# A nanobody on a DUF4194 protein, one step at a time

The target was a DUF4194 domain-containing protein from Bacteroidota; the chain shown may be one domain of it.

Target sequence: MENNDSKSINYDFLLSDYSQQVFSKLDYALKDGVHLQRNGSDPELYTYLERYEHELKPYYQKLFGVRLEKKGEGDEQYFFLDYHSVERSGIPEIHKHNLKNEHIIIGLIIYKIIFFDGNIELNSIKKLKQKITLDYEEYEQGLVKLIAKSSDSARVNEDDIQIDKEVEGALRQFEKLGWLYRKQDHFELLASFQRLLYVYEDVIKNIDEIIARYQ

The binder was a nanobody, a single antibody domain that reaches its target mainly through three loops, CDR1 to CDR3. Both chains were numbered sequentially from their first residue.

Starting nanobody: QVQLQESGGGSVQAGGSLTLSCAASGYTYNINISGWFRQAPGKENEGVAAILKETGITTYADSVKGRFTISRDNAKDTVYLRMNSLKPEDTAIYYCASNTSISFSEEAINYWGQGTQVTVSS

The predicted pose of the binder on its target:
Amino acid sequence: MENNDSKSINYDFLLSDYSQQVFSKLDYALKDGVHLQRNGSDPELYTYLERYEHELKPYYQKLFGVRLEKKGEGDEQYFFLDYHSVERSGIPEIHKHNLKNEHIIIGLIIYKIIFFDGNIELNSIKKLKQKITLDYEEYEQGLVKLIAKSSDSARVNEDDIQIDKEVEGALRQFEKLGWLYRKQDHFELLASFQRLLYVYEDVIKNIDEIIARYQ
Amino acid sequence: QVQLQESGGGSVQAGGSLTLSCAASGYTYNINISGWFRQAPGKENEGVAAILKETGITTYADSVKGRFTISRDNAKDTVYLRMNSLKPEDTAIYYCASNTSISFSEEAINYWGQGTQVTVSS
């Protein structure tokens, strides 16, 4: 195959036996918002993506209007689809909501508790829930209101919000995204969890003030 | 296949300072967080300080905040722990640790150094 046309996308990679075995699983994972990294739950997908990165970037950009992004350095690299960099996308709305706003608030709180407040060994879901309850005891109403306002669902109201359930929902979402690993009461943050900093830097810096305003 | 080599331990008087170093060698590219644990006599191992490789964010246990500073020299693959205003309760074996995730719990650690003794006399 020779491609002398500077505007052509090379689709020949899709014909390989490797692509026929792996591509559909990769494509579903990326469109579901999974962040793929070497040490993640699906190292086979990362290996495939790494091999065909050059072909996959124009593939997603041209056919779906989304950017295949790479963050980190060396073996710390992770890949994901970035919808925020394009005005229009060919990807159905259901896939665009994999990063739920109401769970992002919980993620920012987890980040603050572990990395800014010095709970560096925290790896228990039970202890995490207890710490969130303790730290936000005086601001519980503000946190509940912020979660309700951040929800994509018109049916969410403040009376139905239970912080423990919201934490559990966020952890399930983050596990689905490849941001953390969990087993029973144990959790472990993966490198892709740092994506919160790149997307929500201003919110992270002001999270306690924002919660207090909703009180 | 990552090896961690600590140095800089020793004895100091209370109020003194020490700087620990941890040089990493081998396949260090997949390391995402590095830092220090310590184990005092008769106590459990505890996380002291950690630094994220990608962002440079540092975190500290409450007992050392404001007194200890962790930093990283990317060119040398070396992490430093500058310990100021040392107290007798800081006496411990200090272990360099690193992980391929960004969790820094003892159970999550992939690589450990051999440990270096820090003794703070009153």

The site on the target had two characters. Its middle was greasy and aromatic, built from helix residues such as Y111, F115, F193, L197 and Y198. Its edges were polar and often acidic, with E73, D75 and E76 on one side and E121 and E188 elsewhere. A strand, H186 to L189, offered backbone for hydrogen bonds. In the starting model, CDR2 lay over the greasy middle, CDR3 ran along the strand, and CDR1 sat near E76.

Every structure here was a computer prediction, and each effect was calculated from the modelled interface, not measured. Each step was compared with the working design of that moment. Before reading each outcome, it was worth guessing it.

## Step 1: T55F + T58E

Both changes were in CDR2. The binder's T55 hydrogen-bonded to the target's Q194 and rested against L197, while T58 only grazed F115.

The pair was predicted to be beneficial, and it became the working design. F55 now lay against Q194, L197 and Y198, while E58 still only grazed F115. A likely reason was that an aromatic ring suited this greasy, aromatic patch better than a small polar threonine, though T58E was not tested apart.

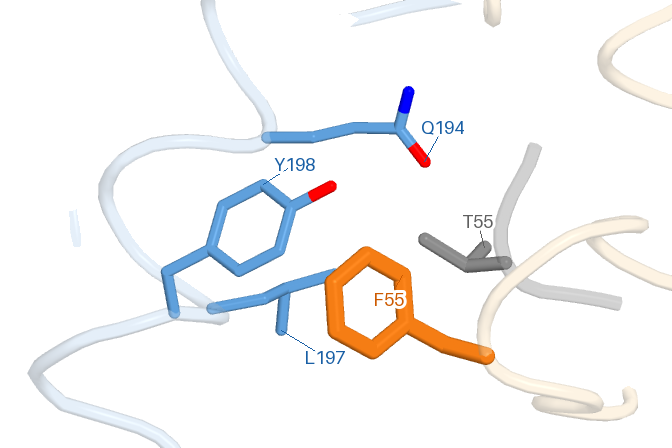
Close-up of T55F, with the old side chain in gray, the new one in orange and target residues Q194, L197 and Y198 in blue. Dashes in these pictures mark polar contacts in a single prediction; the text follows the consensus of the predictions, so the two can differ.

## Step 2: L52I + S105Q

L52, in CDR2, sat against F115. S105, in CDR3, touched E121 and N123 and hydrogen-bonded to N123. One change reshaped a greasy side chain; the other lengthened a polar one.

The calculation strongly disfavored this pair, so the working design stayed as it was. The predicted placement became too uncertain to read new contacts, and nothing showed which change did the harm.

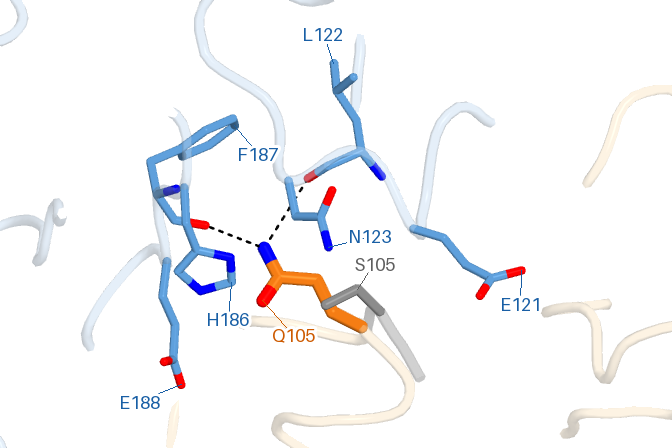
Close-up of S105Q, with target residues E121, L122, N123, H186, F187 and E188.

## Step 3: F104Y + S105N

Both changes were in CDR3. F104 brushed I120 and E121, and S105 had the same contacts with E121 and N123 as before. The first change added a hydroxyl to a ring, and the second put a larger amide in place of serine.

The pair was predicted to be strongly deleterious and was dropped. Again the model gave no dependable placement, so the contacts could not explain the loss or divide the blame.

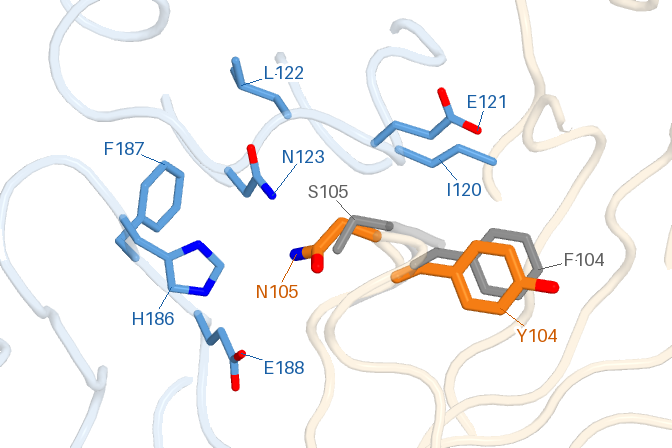
Close-up of F104Y and S105N, with target residues I120, E121, L122, N123, H186, F187 and E188.

## Step 4: T59N + A108G

T59, in CDR2, hydrogen-bonded to the backbone of F115 and touched F115, G118 and I120. A108, in CDR3, rested against E188.

This version underperformed in silico by a wide margin, and the working design was kept. N59 hydrogen-bonded to the backbone of I114 and G118 instead of F115, while G108 hardly met E188. Glycine has no side chain to fill that space, which may have contributed, but the modest contact changes did not account for so large a drop.

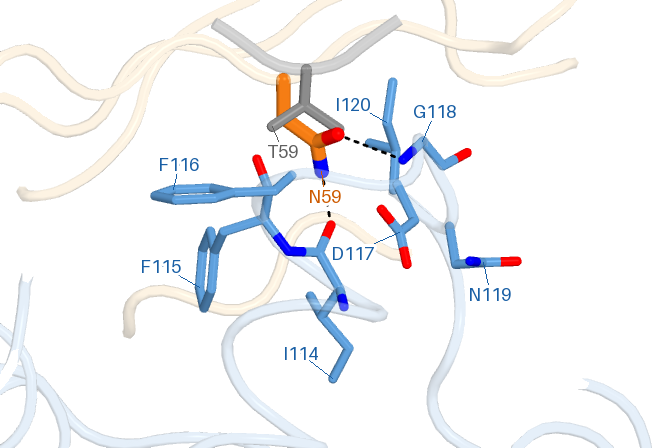
Close-up of T59N, with target residues I114, F115, F116, D117, G118, N119 and I120.

## Step 5: T59M + F104L

The same T59 was changed again, this time to a longer, greasy side chain. Alongside it, F104, still brushing I120 and E121, lost its aromatic ring.

The outcome was predicted to be strongly deleterious, so neither change was carried forward. No new contacts could be read with confidence. One plausible factor was that methionine's side chain could not replace threonine's hydrogen bond to the F115 backbone, but F104L could also have contributed.

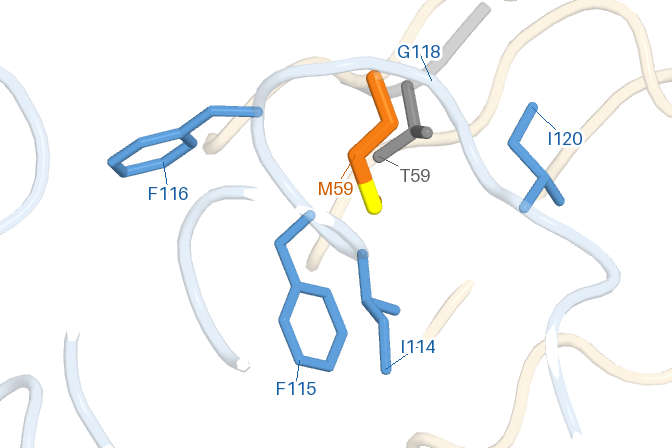
Close-up of T59M, with target residues I114, F115, F116, G118 and I120.

## Step 6: L52Y + S103F

L52 still sat against F115. S103, in CDR3, touched E188 and hydrogen-bonded to the backbone of L189. Both positions received large aromatic side chains.

In silico, the pair fell far short of the working design, which stayed in place. The placement was again unclear. Phenylalanine could not make the hydrogen bond that S103 had made, a possible part of the loss, but L52Y was not separated from it.

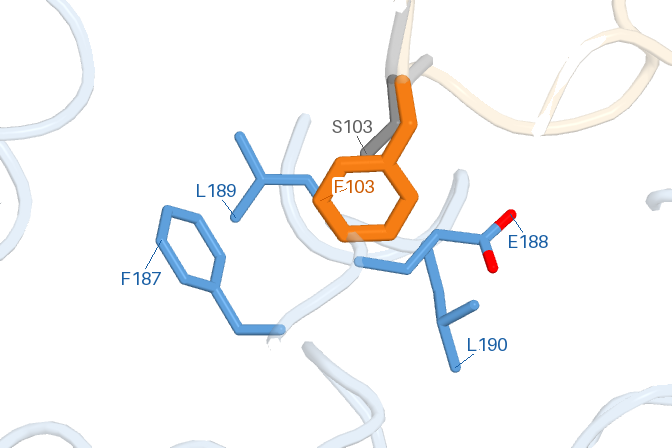
Close-up of S103F, the variant laid onto the earlier design's pose, with target residues F187, E188, L189 and L190.

## Step 7: Y29D + T59S

Y29, in CDR1, rested against G74. T59 held its hydrogen bond to the F115 backbone, and its change to serine kept the hydroxyl but removed a methyl group.

This pair was favored by the calculation and became the working design. D29 had no steady contact with the target, and CDR1 also lost N30's hydrogen bond to D75 and N32's contact with E76. S59 hydrogen-bonded to the backbone of both I114 and F115. Keeping a small hydroxyl there probably helped preserve the fit, but the contacts did not explain any benefit from Y29D.

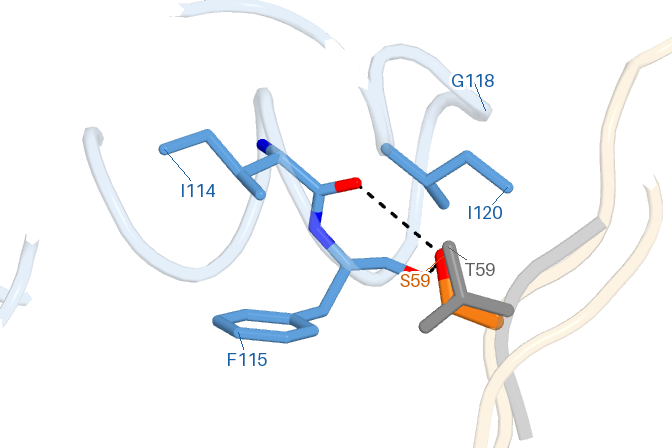
Close-up of T59S, with target residues I114, F115, G118 and I120.

## Step 8: I102L + E107V

I102, in CDR3, touched Y111, F115, L189, F193 and Q194, and its backbone hydrogen-bonded to that of L189. E107 hydrogen-bonded to N123.

The change was predicted to be neutral, and the working design was retained. L102 kept the backbone bond and its contacts with L189, F193 and Q194, but not those with Y111 and F115. V107 lost the bond to N123, while N32 gained one to Q194. Those polar losses and gains may have roughly balanced.

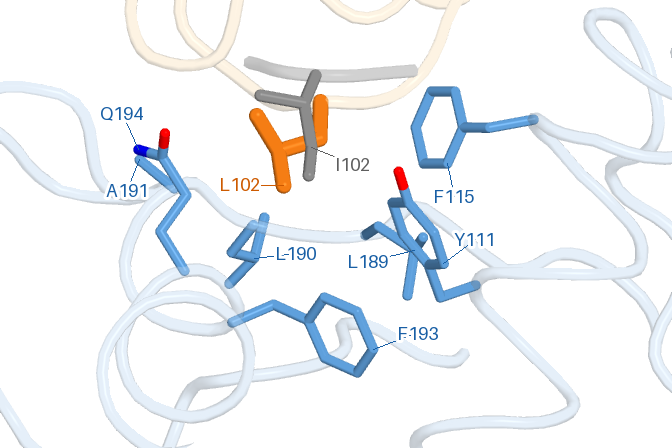
Close-up of I102L, with target residues Y111, F115, L189, L190, A191, F193 and Q194.

## Step 9: D29P + T100L

D29 had no steady contact, and T100, in CDR3, only grazed A191.

The pair was predicted to be deleterious, so the working design did not change. P29 came no closer than a light touch on D75, while L100 lay against E76. A greasy leucine beside a charged glutamate was probably a poor match, although D29P could have played a part.

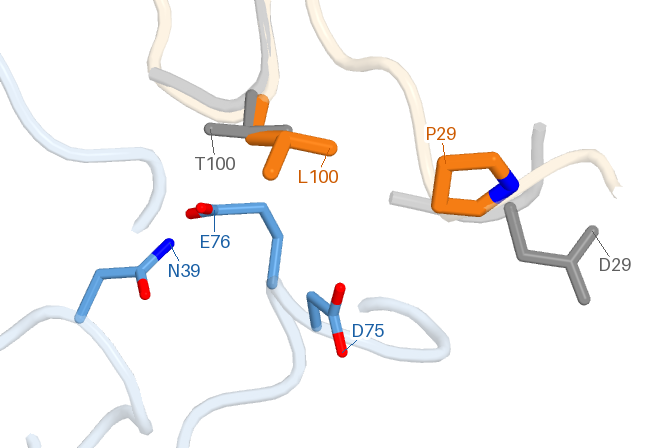
Close-up of D29P and T100L, with target residues N39, D75 and E76.

## Step 10: E54I + I102L

E54, in CDR2, hydrogen-bonded to Y198. I102 had its earlier contacts, and its change to leucine returned with a new partner.

This version outperformed the working design in silico and replaced it. I54 rested against Q194, L197 and Y198, and L102 again kept its backbone bond to L189. The likely gain was a greasy side chain on a largely greasy patch. I102L had been part of a neutral pair in step 8, which pointed toward E54I without proving it.

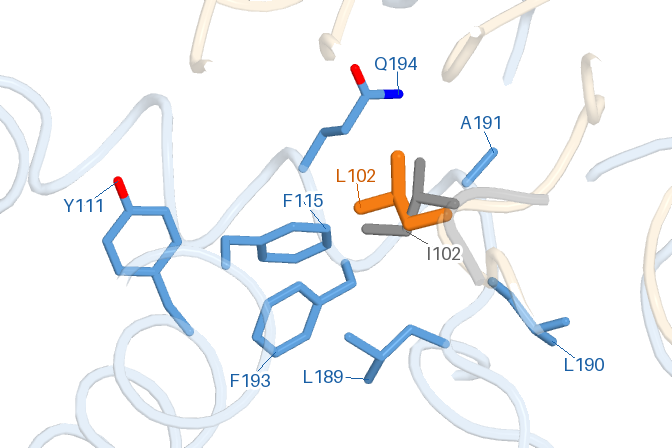
Close-up of I102L, with target residues Y111, F115, L189, L190, A191, F193 and Q194.

## Step 11: N30R + N32Y

Both changes were in CDR1. N30 rested against E76, and N32 hydrogen-bonded to Q194.

The calculation called this neutral, and the working design stayed. R30 found no steady partner despite the acidic residues nearby. Y32 gave up the hydrogen bond but lay against A191 and Q194, a trade that may have evened out.

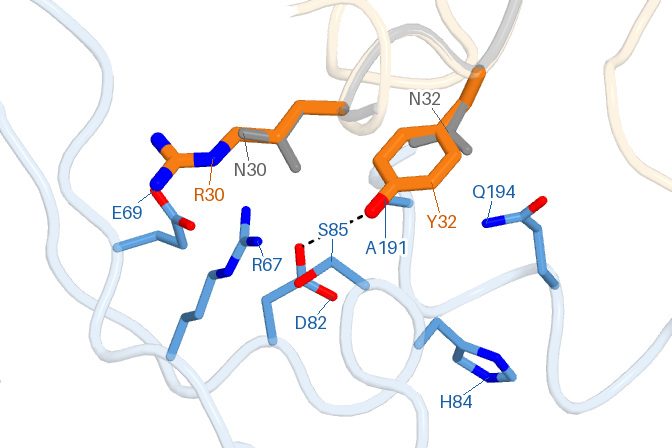
Close-up of N30R and N32Y, the old binder laid onto the new pose, with target residues R67, E69, D82, H84, S85, A191 and Q194.

## Step 12: N30G + E106Y

N30 still rested against E76. E106, in CDR3, only brushed E121.

Little separated this version from the working design in silico, and it was not carried forward. G30 merely skimmed E73, D75 and E76, and Y106 did no more at E121 than E106 had. Probably neither original side chain contributed much.

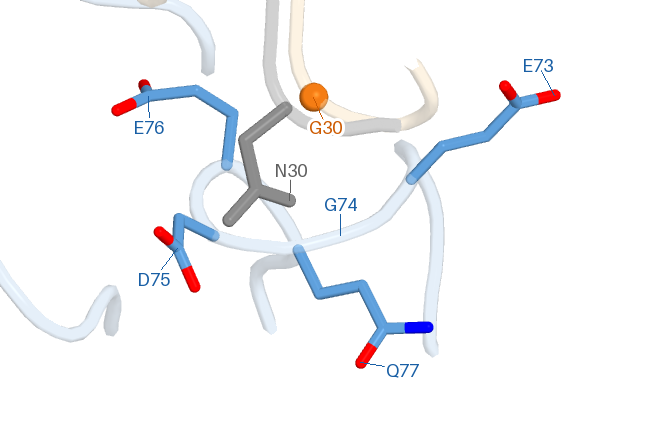
Close-up of N30G, with target residues E73, G74, D75, E76 and Q77.

## Step 13: S59Y + S103N

S59 touched F115 and hydrogen-bonded to its backbone. S103 touched E188 and hydrogen-bonded to the backbone of L189. Both small residues were replaced by larger polar ones.

The pair was predicted to be strongly deleterious, leaving the working design unchanged. No reliable contacts emerged. The added bulk may have been hard to fit, but the model did not show where.

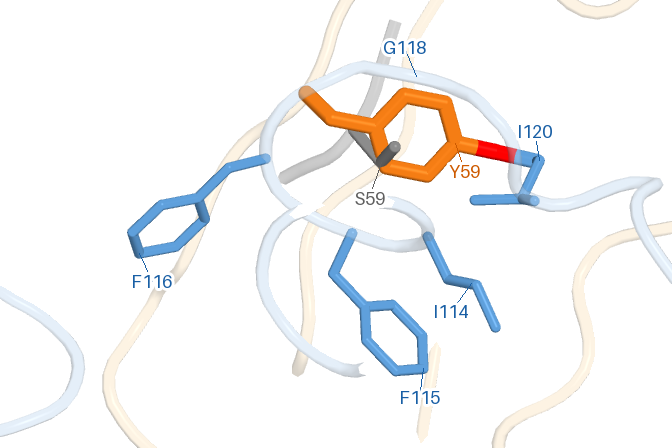
Close-up of S59Y, with target residues I114, F115, F116, G118 and I120.

## Step 14: A50G + S105Y

A50, in CDR2, only grazed I120. S105 touched E121 and N123.

The predicted effect was neutral, and the working design was kept. Y105 still met E121 and N123 and added a hydrogen bond to the backbone of F187. S101 also gained a hydrogen bond to E188, while E107 lost its bond to N123. These shifts may have offset one another.

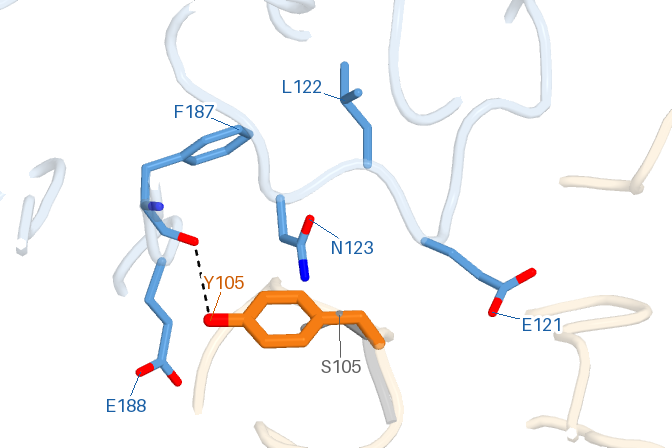
Close-up of S105Y, with target residues E121, L122, N123, F187 and E188.

## Step 15: I57M + T100H

I57, in CDR2, sat against Y111. T100 skimmed N39, E76 and A191.

The calculation strongly disfavored the pair, and it was set aside. Yet M57 touched both Y111 and I204, H100 hydrogen-bonded to E76, and S101 gained a bond to E188. The contacts looked richer, so they did not explain the loss.

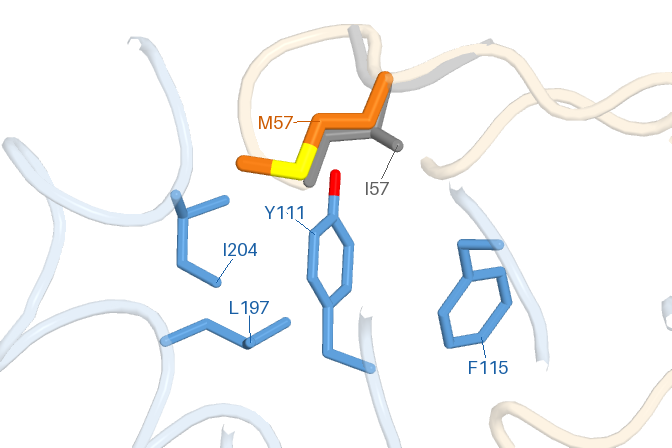
Close-up of I57M, with target residues Y111, F115, L197 and I204.

## Step 16: S59D + L102I

S59 still hydrogen-bonded to the F115 backbone. L102 touched L189, F193 and Q194, and its change restored the earlier isoleucine.

This version was predicted to be strongly deleterious and did not replace the working design. Its placement was unclear. Isoleucine had served at 102 in earlier working designs, so the new charge at 59, beside greasy F115, was a reasonable suspect, though not an isolated one.

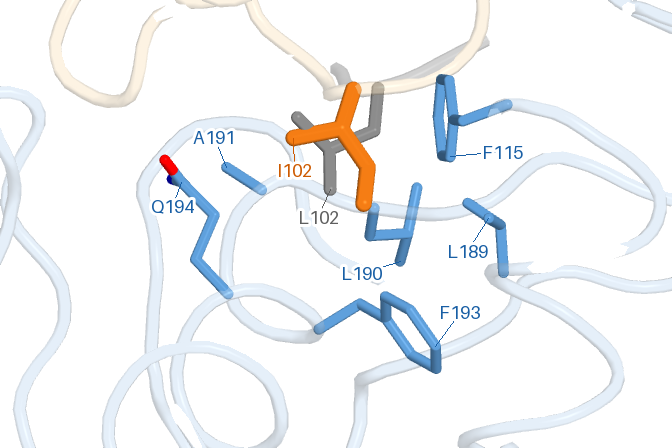
Close-up of L102I, the variant laid onto the earlier design's pose, with target residues F115, L189, L190, A191, F193 and Q194.

## Step 17: I54V + S105E

I54 rested against Q194, L197 and Y198. S105 touched E121 and N123. One change trimmed a greasy side chain; the other introduced a negative charge.

The pair underperformed badly in silico, and the working design stood. No dependable contacts were available. Repulsion between E105 and the target's E121 may have contributed, but I54V was not ruled out.

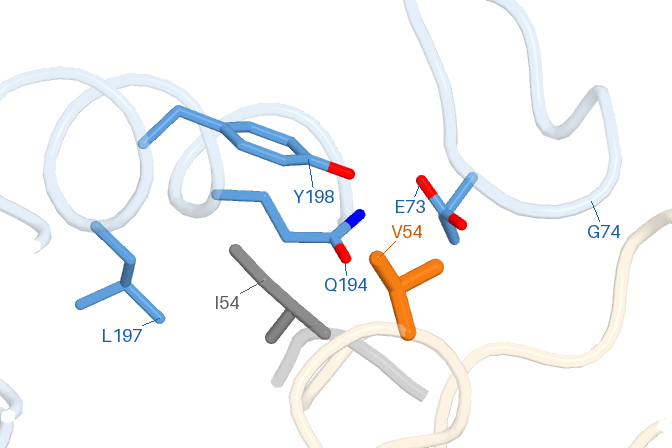
Close-up of I54V, the variant laid onto the earlier design's pose, with target residues E73, G74, Q194, L197 and Y198.

## The final design

The best design overall was the one reached at step 10. It differed from the start by Y29D, E54I, T55F, T58E, T59S and I102L, and was predicted to outperform it by a large margin.

Final nanobody: QVQLQESGGGSVQAGGSLTLSCAASGYTDNINISGWFRQAPGKENEGVAAILKIFGIESYADSVKGRFTISRDNAKDTVYLRMNSLKPEDTAIYYCASNTSLSFSEEAINYWGQGTQVTVSS

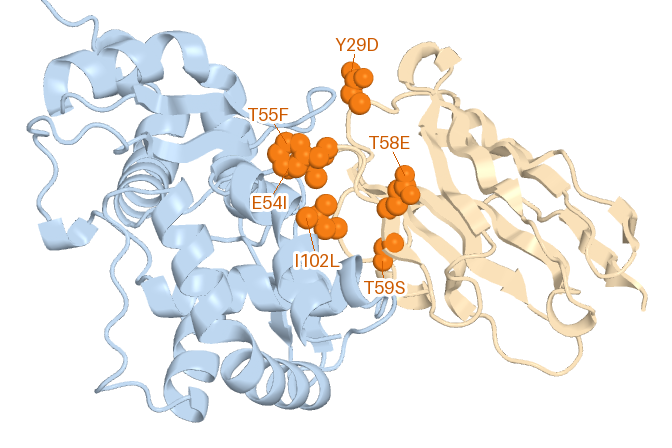
The whole final complex, with the target in pale blue, the binder in pale orange and the side chains that differ from the start as orange spheres.

## What this target wanted from a binder

The predictions favored a greasy CDR2 over the target's Q194, L197 and Y198, with isoleucine at 54 and phenylalanine at 55. Both arrived in pairs, so their separate shares remained uncertain. L52 against F115 and I57 against Y111 were best left alone, since every pair that altered them scored far worse.

Position 59 favored a small hydroxyl side chain that could reach the F115 backbone. Serine came in with a beneficial pair, while the pairs carrying asparagine, methionine, tyrosine or aspartate all failed.

In CDR3, the backbone bond between 102 and L189 was worth keeping, with leucine or isoleucine there. S103 was the safer choice beside E188 and L189, and F104 was best kept near I120. At 105, serine worked and tyrosine was tolerated, but the pairs with glutamine, asparagine or glutamate did poorly. CDR1 was more forgiving at 30 and 32, and adding an arginine near the acidic edge brought no predicted gain.

The main things to avoid were bulk or charge at 59, casual swaps at 52 and 57, and the assumption that more contacts meant a better design. Because changes were tested in pairs, these lessons were best treated as leads for single-change tests.